The surface covered by this nanobody was a mostly helical patch on an HxlR family transcriptional regulator from Streptomyces. It was rich in alanine and larger aliphatic side chains, with a few charged residues among them and a short loop alongside.

Target sequence: MLLAHGQAAVHRQDLETLDLVGDKWSMLVIGALAVGDARCSDLDTTIPAISRRMLTLTLKRLQRSGLVDRTAYAEVPPRVEYSLTGLGASLLSAIEPLAAWSAEQRTEIRRHQDAYDMSATRST

Starting nanobody: QVQLVETGGGLVQAGGSLRLSCAASGRTVSAYDMAWFRQAPGTEREFVALIMYFGGTLYADSVKGRFVISRDNDKNMAYLQMNSLKSEDTAIYYCGAGRPILFLSDDPLSYIDYWGQGTQVTVSS

In silico complex, binder last:
């Protein structure tokens, strides 16, 4: 959604970045690459429940945004590795404190949600 | 490959203190979040404390205000200072090295790449 008078161009890019943060698979891949470079097969093994198709799509998305690098080595068979970029590492540094805050406040947030849901159920 | 070794467990009276150490070898763990879990007989392994690779901390509600986690990346070490110990703190304590953001997962234990062998802590009344 764009606002009139050019303010919206900056907001569109910011929304795309926030969408990445909200994507479970993107964040799990970033976390895995933070501790070492990896092949796609390594990531498939170490991230439970991710499908190969979803992993491939996730790596392409991260590469497109400059968060992950793909390096192809001329071997037989060819070896491809993925690595976290400086931009990817900086995104991780921005997100982990927020995720920690969420974990710390989880019980209080749940209590408020339950209270709201009980009130809403009573009203219907 | 990383090996984690816990030390500092033992027998202590209620109200006492212990300091657990977790020594990492093989390579540096500075990029890992470091965590302590514990397991009492007949129970599942439960989260105790986490220190993130850049210093933020999380604690289980049952230990908040009593336990302090810390790390020393120069020595490749993590520590758990346990104060005001209670009998319900009796357990085997495990050190783990986990990928950053492991707590965003529904199953954070799956993102602990390395575990120590554990050290027994026994709190007598």

Structures and outcomes were computed rather than measured, with the effect of each change inferred from how a prediction model rated the interface. Numbering is sequential along each chain and follows no antibody scheme.

The first step was Y53R in CDR2, where the tyrosine lay against the target's L92 and E96. The variant was predicted to bind far more tightly and became the incumbent. Arginine kept both contacts and added a salt bridge to E96, although binder L58 and K64 lost touch with target E104. Probably its aliphatic stem covered the leucine while its charged tip complemented the glutamate.

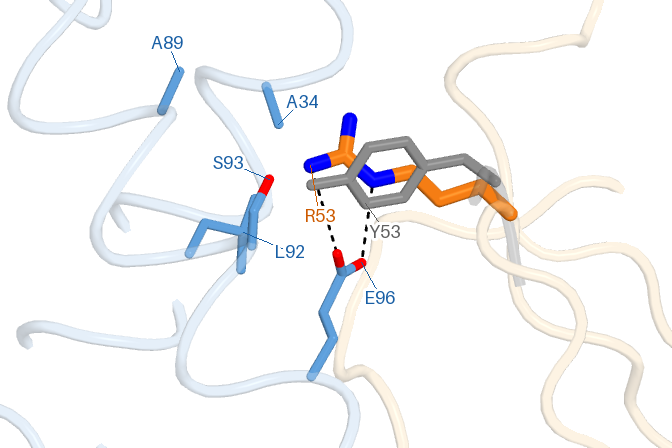
Y53R, with the old side chain in gray, the new one in orange, and target residues including L92 and E96 in blue. In every panel, a dashed line is a polar contact in that particular model; only those that persist from model to model count as bonds in the text.

S110D+Y111E altered two CDR3 neighbours: the serine touched target P48, and the tyrosine rested on L28, I47 and P48. The pair was predicted to be deleterious and was dropped. Neither acid found a steady partner, as might be expected of carboxylates facing a nonpolar patch, but their separate effects could not be told apart.

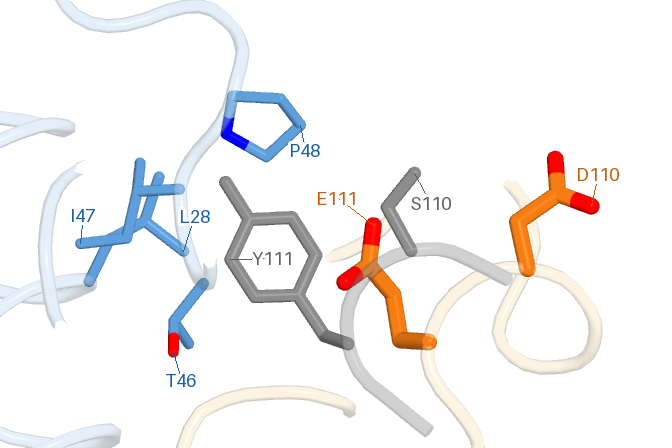
S110D+Y111E beside target L28, T46, I47 and P48.

Next came L58K+I101K, replacing a CDR2 leucine on target A103 and a CDR3 isoleucine on target M27 and L92. This was predicted to weaken binding greatly. The nanobody could no longer be placed with confidence, leaving no new contacts to interpret. Burying charge against nonpolar residues was a plausible cost at either position.

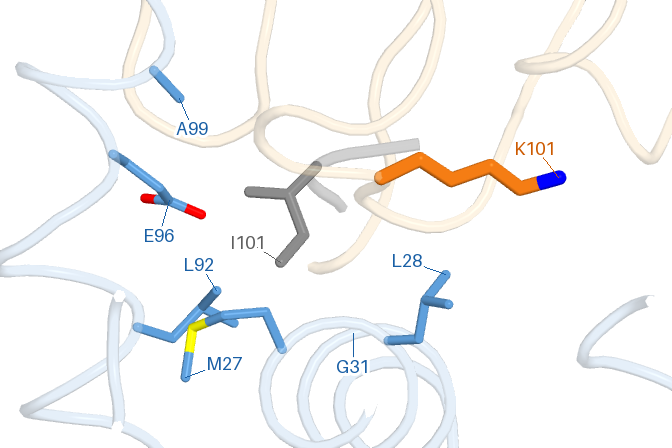
I101K among target M27, L28, L92 and E96.

L58F changed only the leucine that met target A103. Binding was predicted to weaken, and the incumbent stood. Phenylalanine still reached A103, while binder Y111 lost target I47. A larger, stiffer side chain may have shifted the nanobody without gaining a partner of its own.

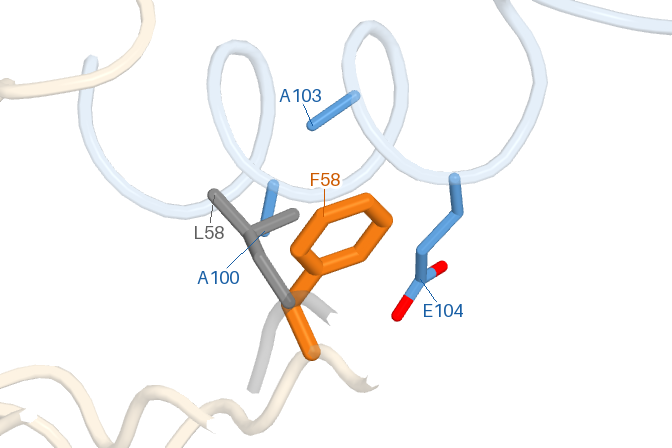
L58F near target A100, A103 and E104.

L58V+L104Y varied that same contact with A103, along with a CDR3 leucine that only grazed target M27. The combination was predicted to be beneficial and was carried forward. V58 met target A100, A103 and E104, while Y104 lay against M27 and I95 and hydrogen-bonded to the backbone of V21. Either better fit might have offset the accompanying loss of binder R53's salt bridge.

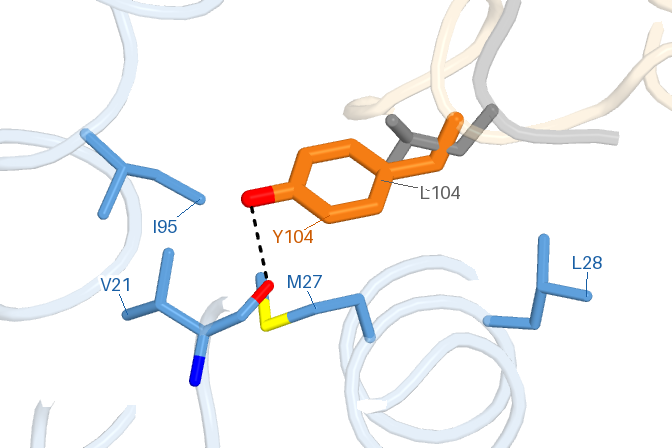
L104Y with target V21, M27, L28 and I95.

In CDR2, G55S added a side chain to a glycine whose backbone hydrogen-bonded to target E96. The change was predicted to be neutral and was not kept. Serine made the same bond, which presumably depended little on the side chain.

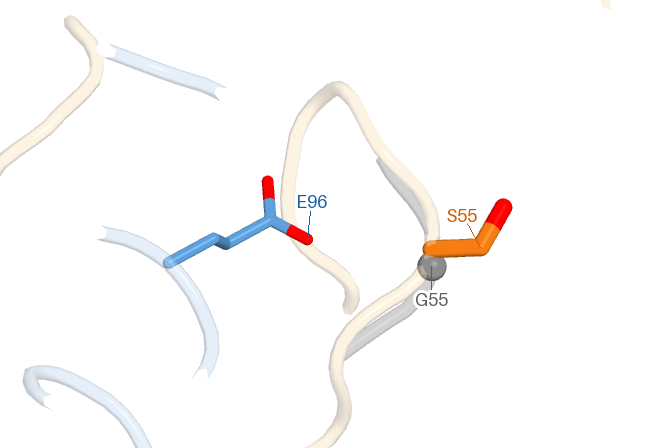
G55S next to target E96.

I101L moved the branch of a side chain that by then touched target M27, L28 and G31. Predicted to strengthen binding, it joined the incumbent. Leucine spanned target M27 and L92, while binder Y104 and S105 took over L28 and Y111 regained I47. Its shape seemed to let CDR3 settle better, even though binder G55 and G56 lost their backbone bonds to E96.

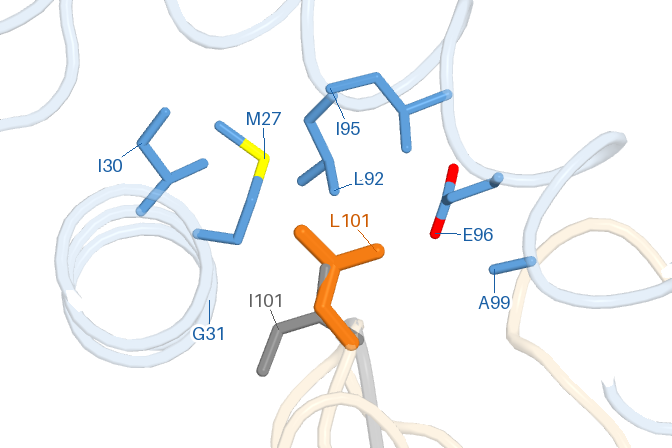
I101L amid target M27, G31, L92 and I95.

Y104K replaced the tyrosine that covered target M27 and L28 and bonded to the V21 backbone. The prediction was for much weaker binding. Lysine merely brushed target V21 and K24, suggesting that the ring's packing, its hydrogen bond or both had mattered. The like charge of K24 may have added to the cost.

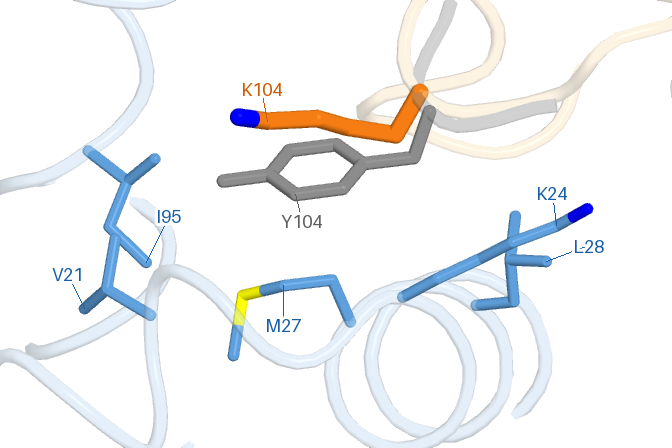
Y104K facing target V21, K24, M27 and L28.

In CDR1, Y32M exchanged a tyrosine resting on target V35. It was predicted to be strongly deleterious. Methionine still touched V35, but binder R53, S105 and Y111 lost target L92, L28 and I47 respectively, while CDR2 gained backbone bonds to E96. The local contact did not explain the result; perhaps the ring helped orient the loops.

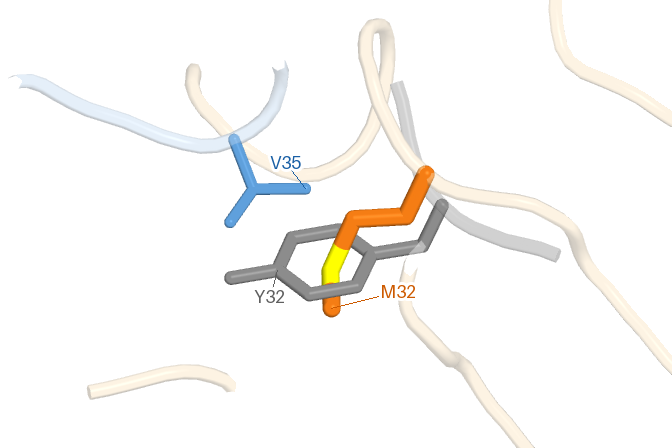
Y32M alongside target V35.

The following step, P100Y, concerned a CDR3 proline seated on target G31, A34 and L92. This variant was predicted to bind far more weakly, and no reliable arrangement of the complex emerged. Tyrosine may have been too large so close to the helix, or the loop may have needed proline's rigidity.

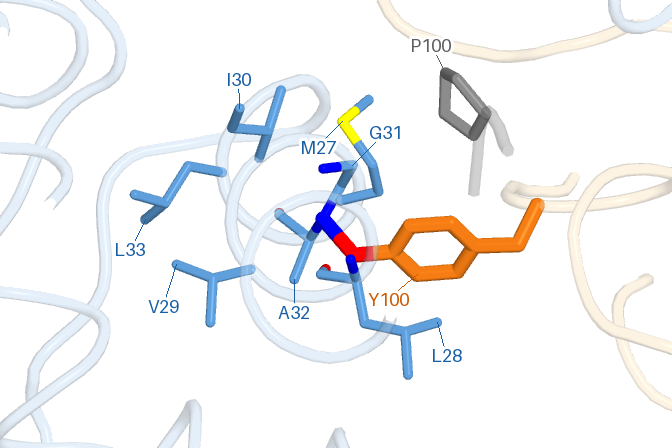
P100Y with the target stretch from M27 to L33.

Y111R put a positive charge where the ring lay across target L28, I47 and P48. A large weakening of binding was predicted. Arginine retained only L28, which binder Y104 and S105 both lost. Like glutamate earlier, it appeared a poor substitute for an aromatic face on this nonpolar patch.

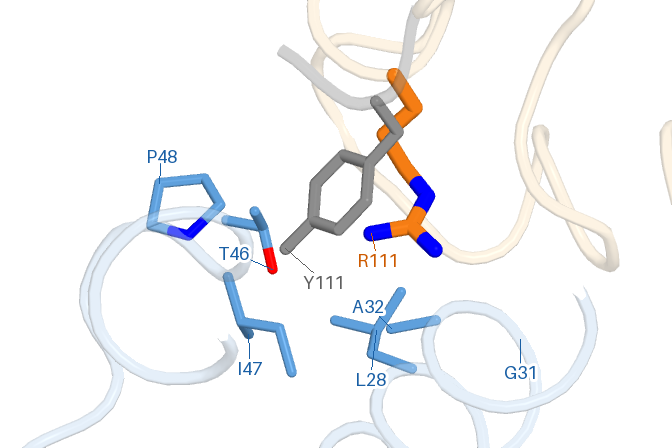
Y111R near target L28, I47 and P48.

S110T added a methyl group to the serine on target P48. Its predicted effect was neutral, so serine stayed. Threonine only skimmed P48, and a salt bridge appeared between binder D106 and target K24. Small gains and losses may have cancelled.

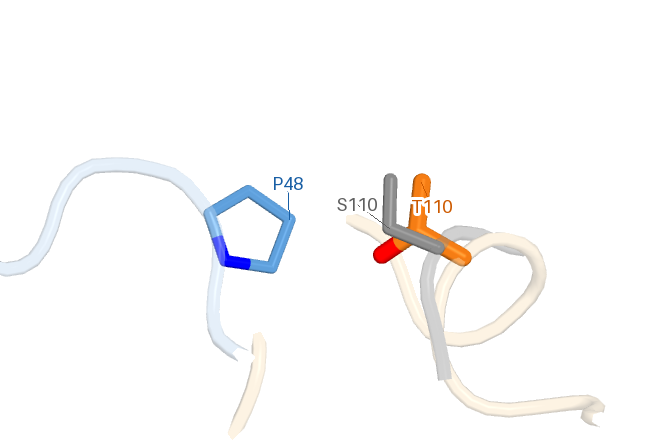
S110T beside target P48.

V58G+L101Y removed the side chain on target A103 and enlarged the one between target M27 and L92. Together they were predicted to weaken binding. Glycine scarcely reached A103, whereas tyrosine kept both partners, added I95 and hydrogen-bonded to the L92 backbone. Lost packing at binder position 58 or crowding at 101 could have outweighed those additions.

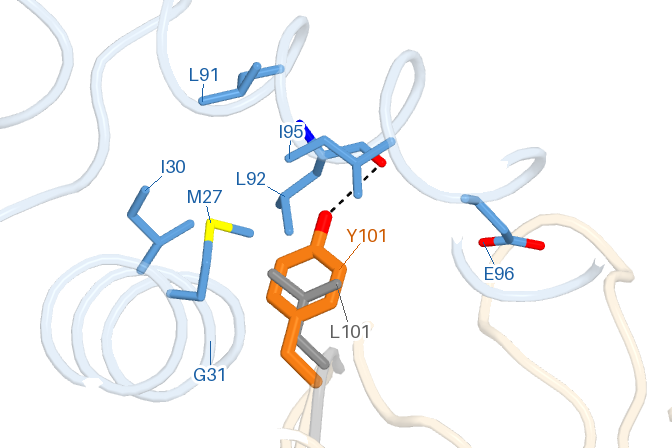
L101Y surrounded by target M27, L92, I95 and E96.

F103K+Y111K replaced two CDR3 rings, the first on target A103 and the second on L28, I47 and P48. The pair was predicted to be highly deleterious. The lysines made only glancing contacts, with target R106 and P48 respectively, and binder Y104 lost its bond to V21. Loss of nonpolar packing was the likely cause, though neither change was isolated.

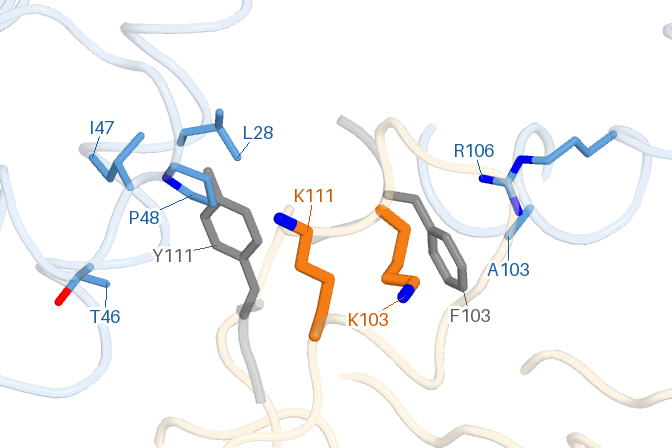
F103K+Y111K with target L28, I47, P48, A103 and R106.

In R99W+F103W, the outgoing CDR3 arginine lay along target G31, A32 and T46 and bonded to the T46 backbone, while the phenylalanine touched A103. The variant was predicted to bind more weakly. W99 added target V35 and I47 but lacked the hydrogen bond, and W103 moved to target A99. The missing bond or the bulk of either ring might have been responsible.

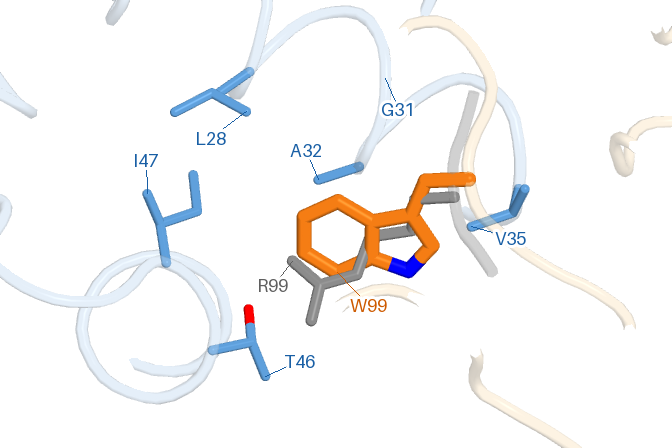
R99W among target G31, A32, V35, T46 and I47.

Back in CDR1, A31Y enlarged an alanine that lightly touched target A34 and V35. The outcome was predicted to be neutral, and alanine was retained. The ring settled on V35 and CDR2 gained backbone bonds to target E96, apparently with little net value.

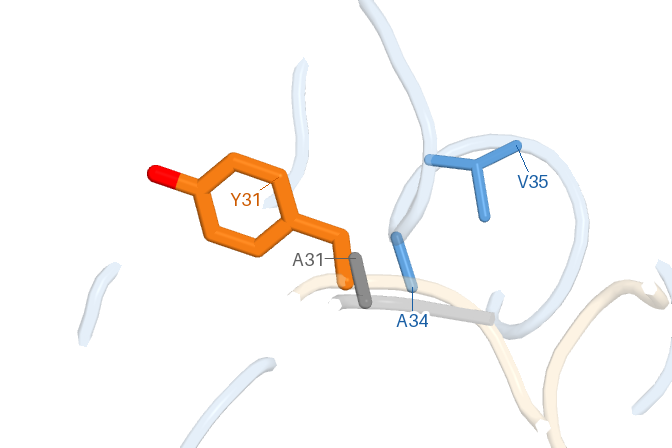
A31Y next to target A34 and V35.

R27S+A31Q changed that alanine along with a CDR1 arginine that grazed target V35. Predicted binding was essentially unchanged, and the incumbent remained. Serine had no lasting contact and glutamine only brushed target A34 and V35, consistent with both positions lying at the rim.

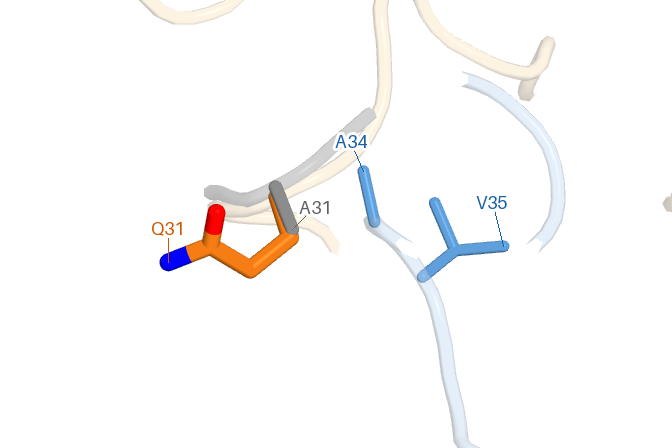
A31Q beside target A34 and V35.

The best design overall carried Y53R+L58V+I101L+L104Y and was predicted to bind far more tightly than the starting nanobody. Its interface was modelled with confidence and included the salt bridge from binder R53 to target E96.

Final nanobody: QVQLVETGGGLVQAGGSLRLSCAASGRTVSAYDMAWFRQAPGTEREFVALIMRFGGTVYADSVKGRFVISRDNDKNMAYLQMNSLKSEDTAIYYCGAGRPLLFYSDDPLSYIDYWGQGTQVTVSS

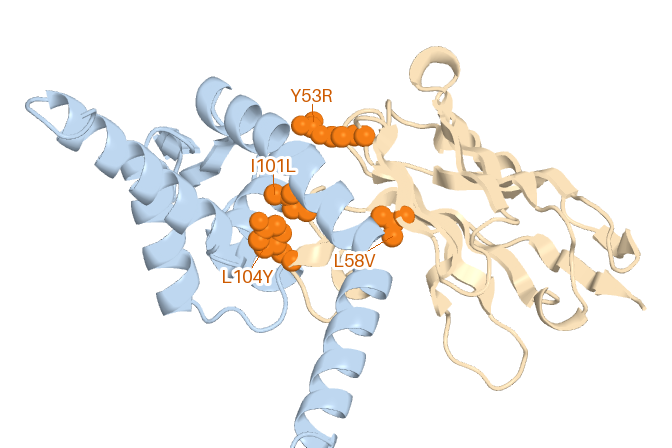
The whole final complex, with the target in pale blue, the binder in pale orange and the changed side chains as orange spheres.

Taken together, the predictions favored a closely fitted, largely nonpolar CDR3, supported by arginine at binder position 53 opposite target E96. Within CDR3 they favored proline at 100, leucine at 101 between target M27 and L92, tyrosine at 104 over M27 and L28, and tyrosine at 111 across L28, I47 and P48. Tyrosine was also much preferred to methionine at binder position 32. Support for binder V58, R99 and F103 came only from paired changes, while positions 27, 31, 55 and 110 tolerated some substitution without benefit. The predictions argued against putting charge on the nonpolar patches or larger rings at binder positions 58 and 100, and against assuming that extra contacts meant a better fit.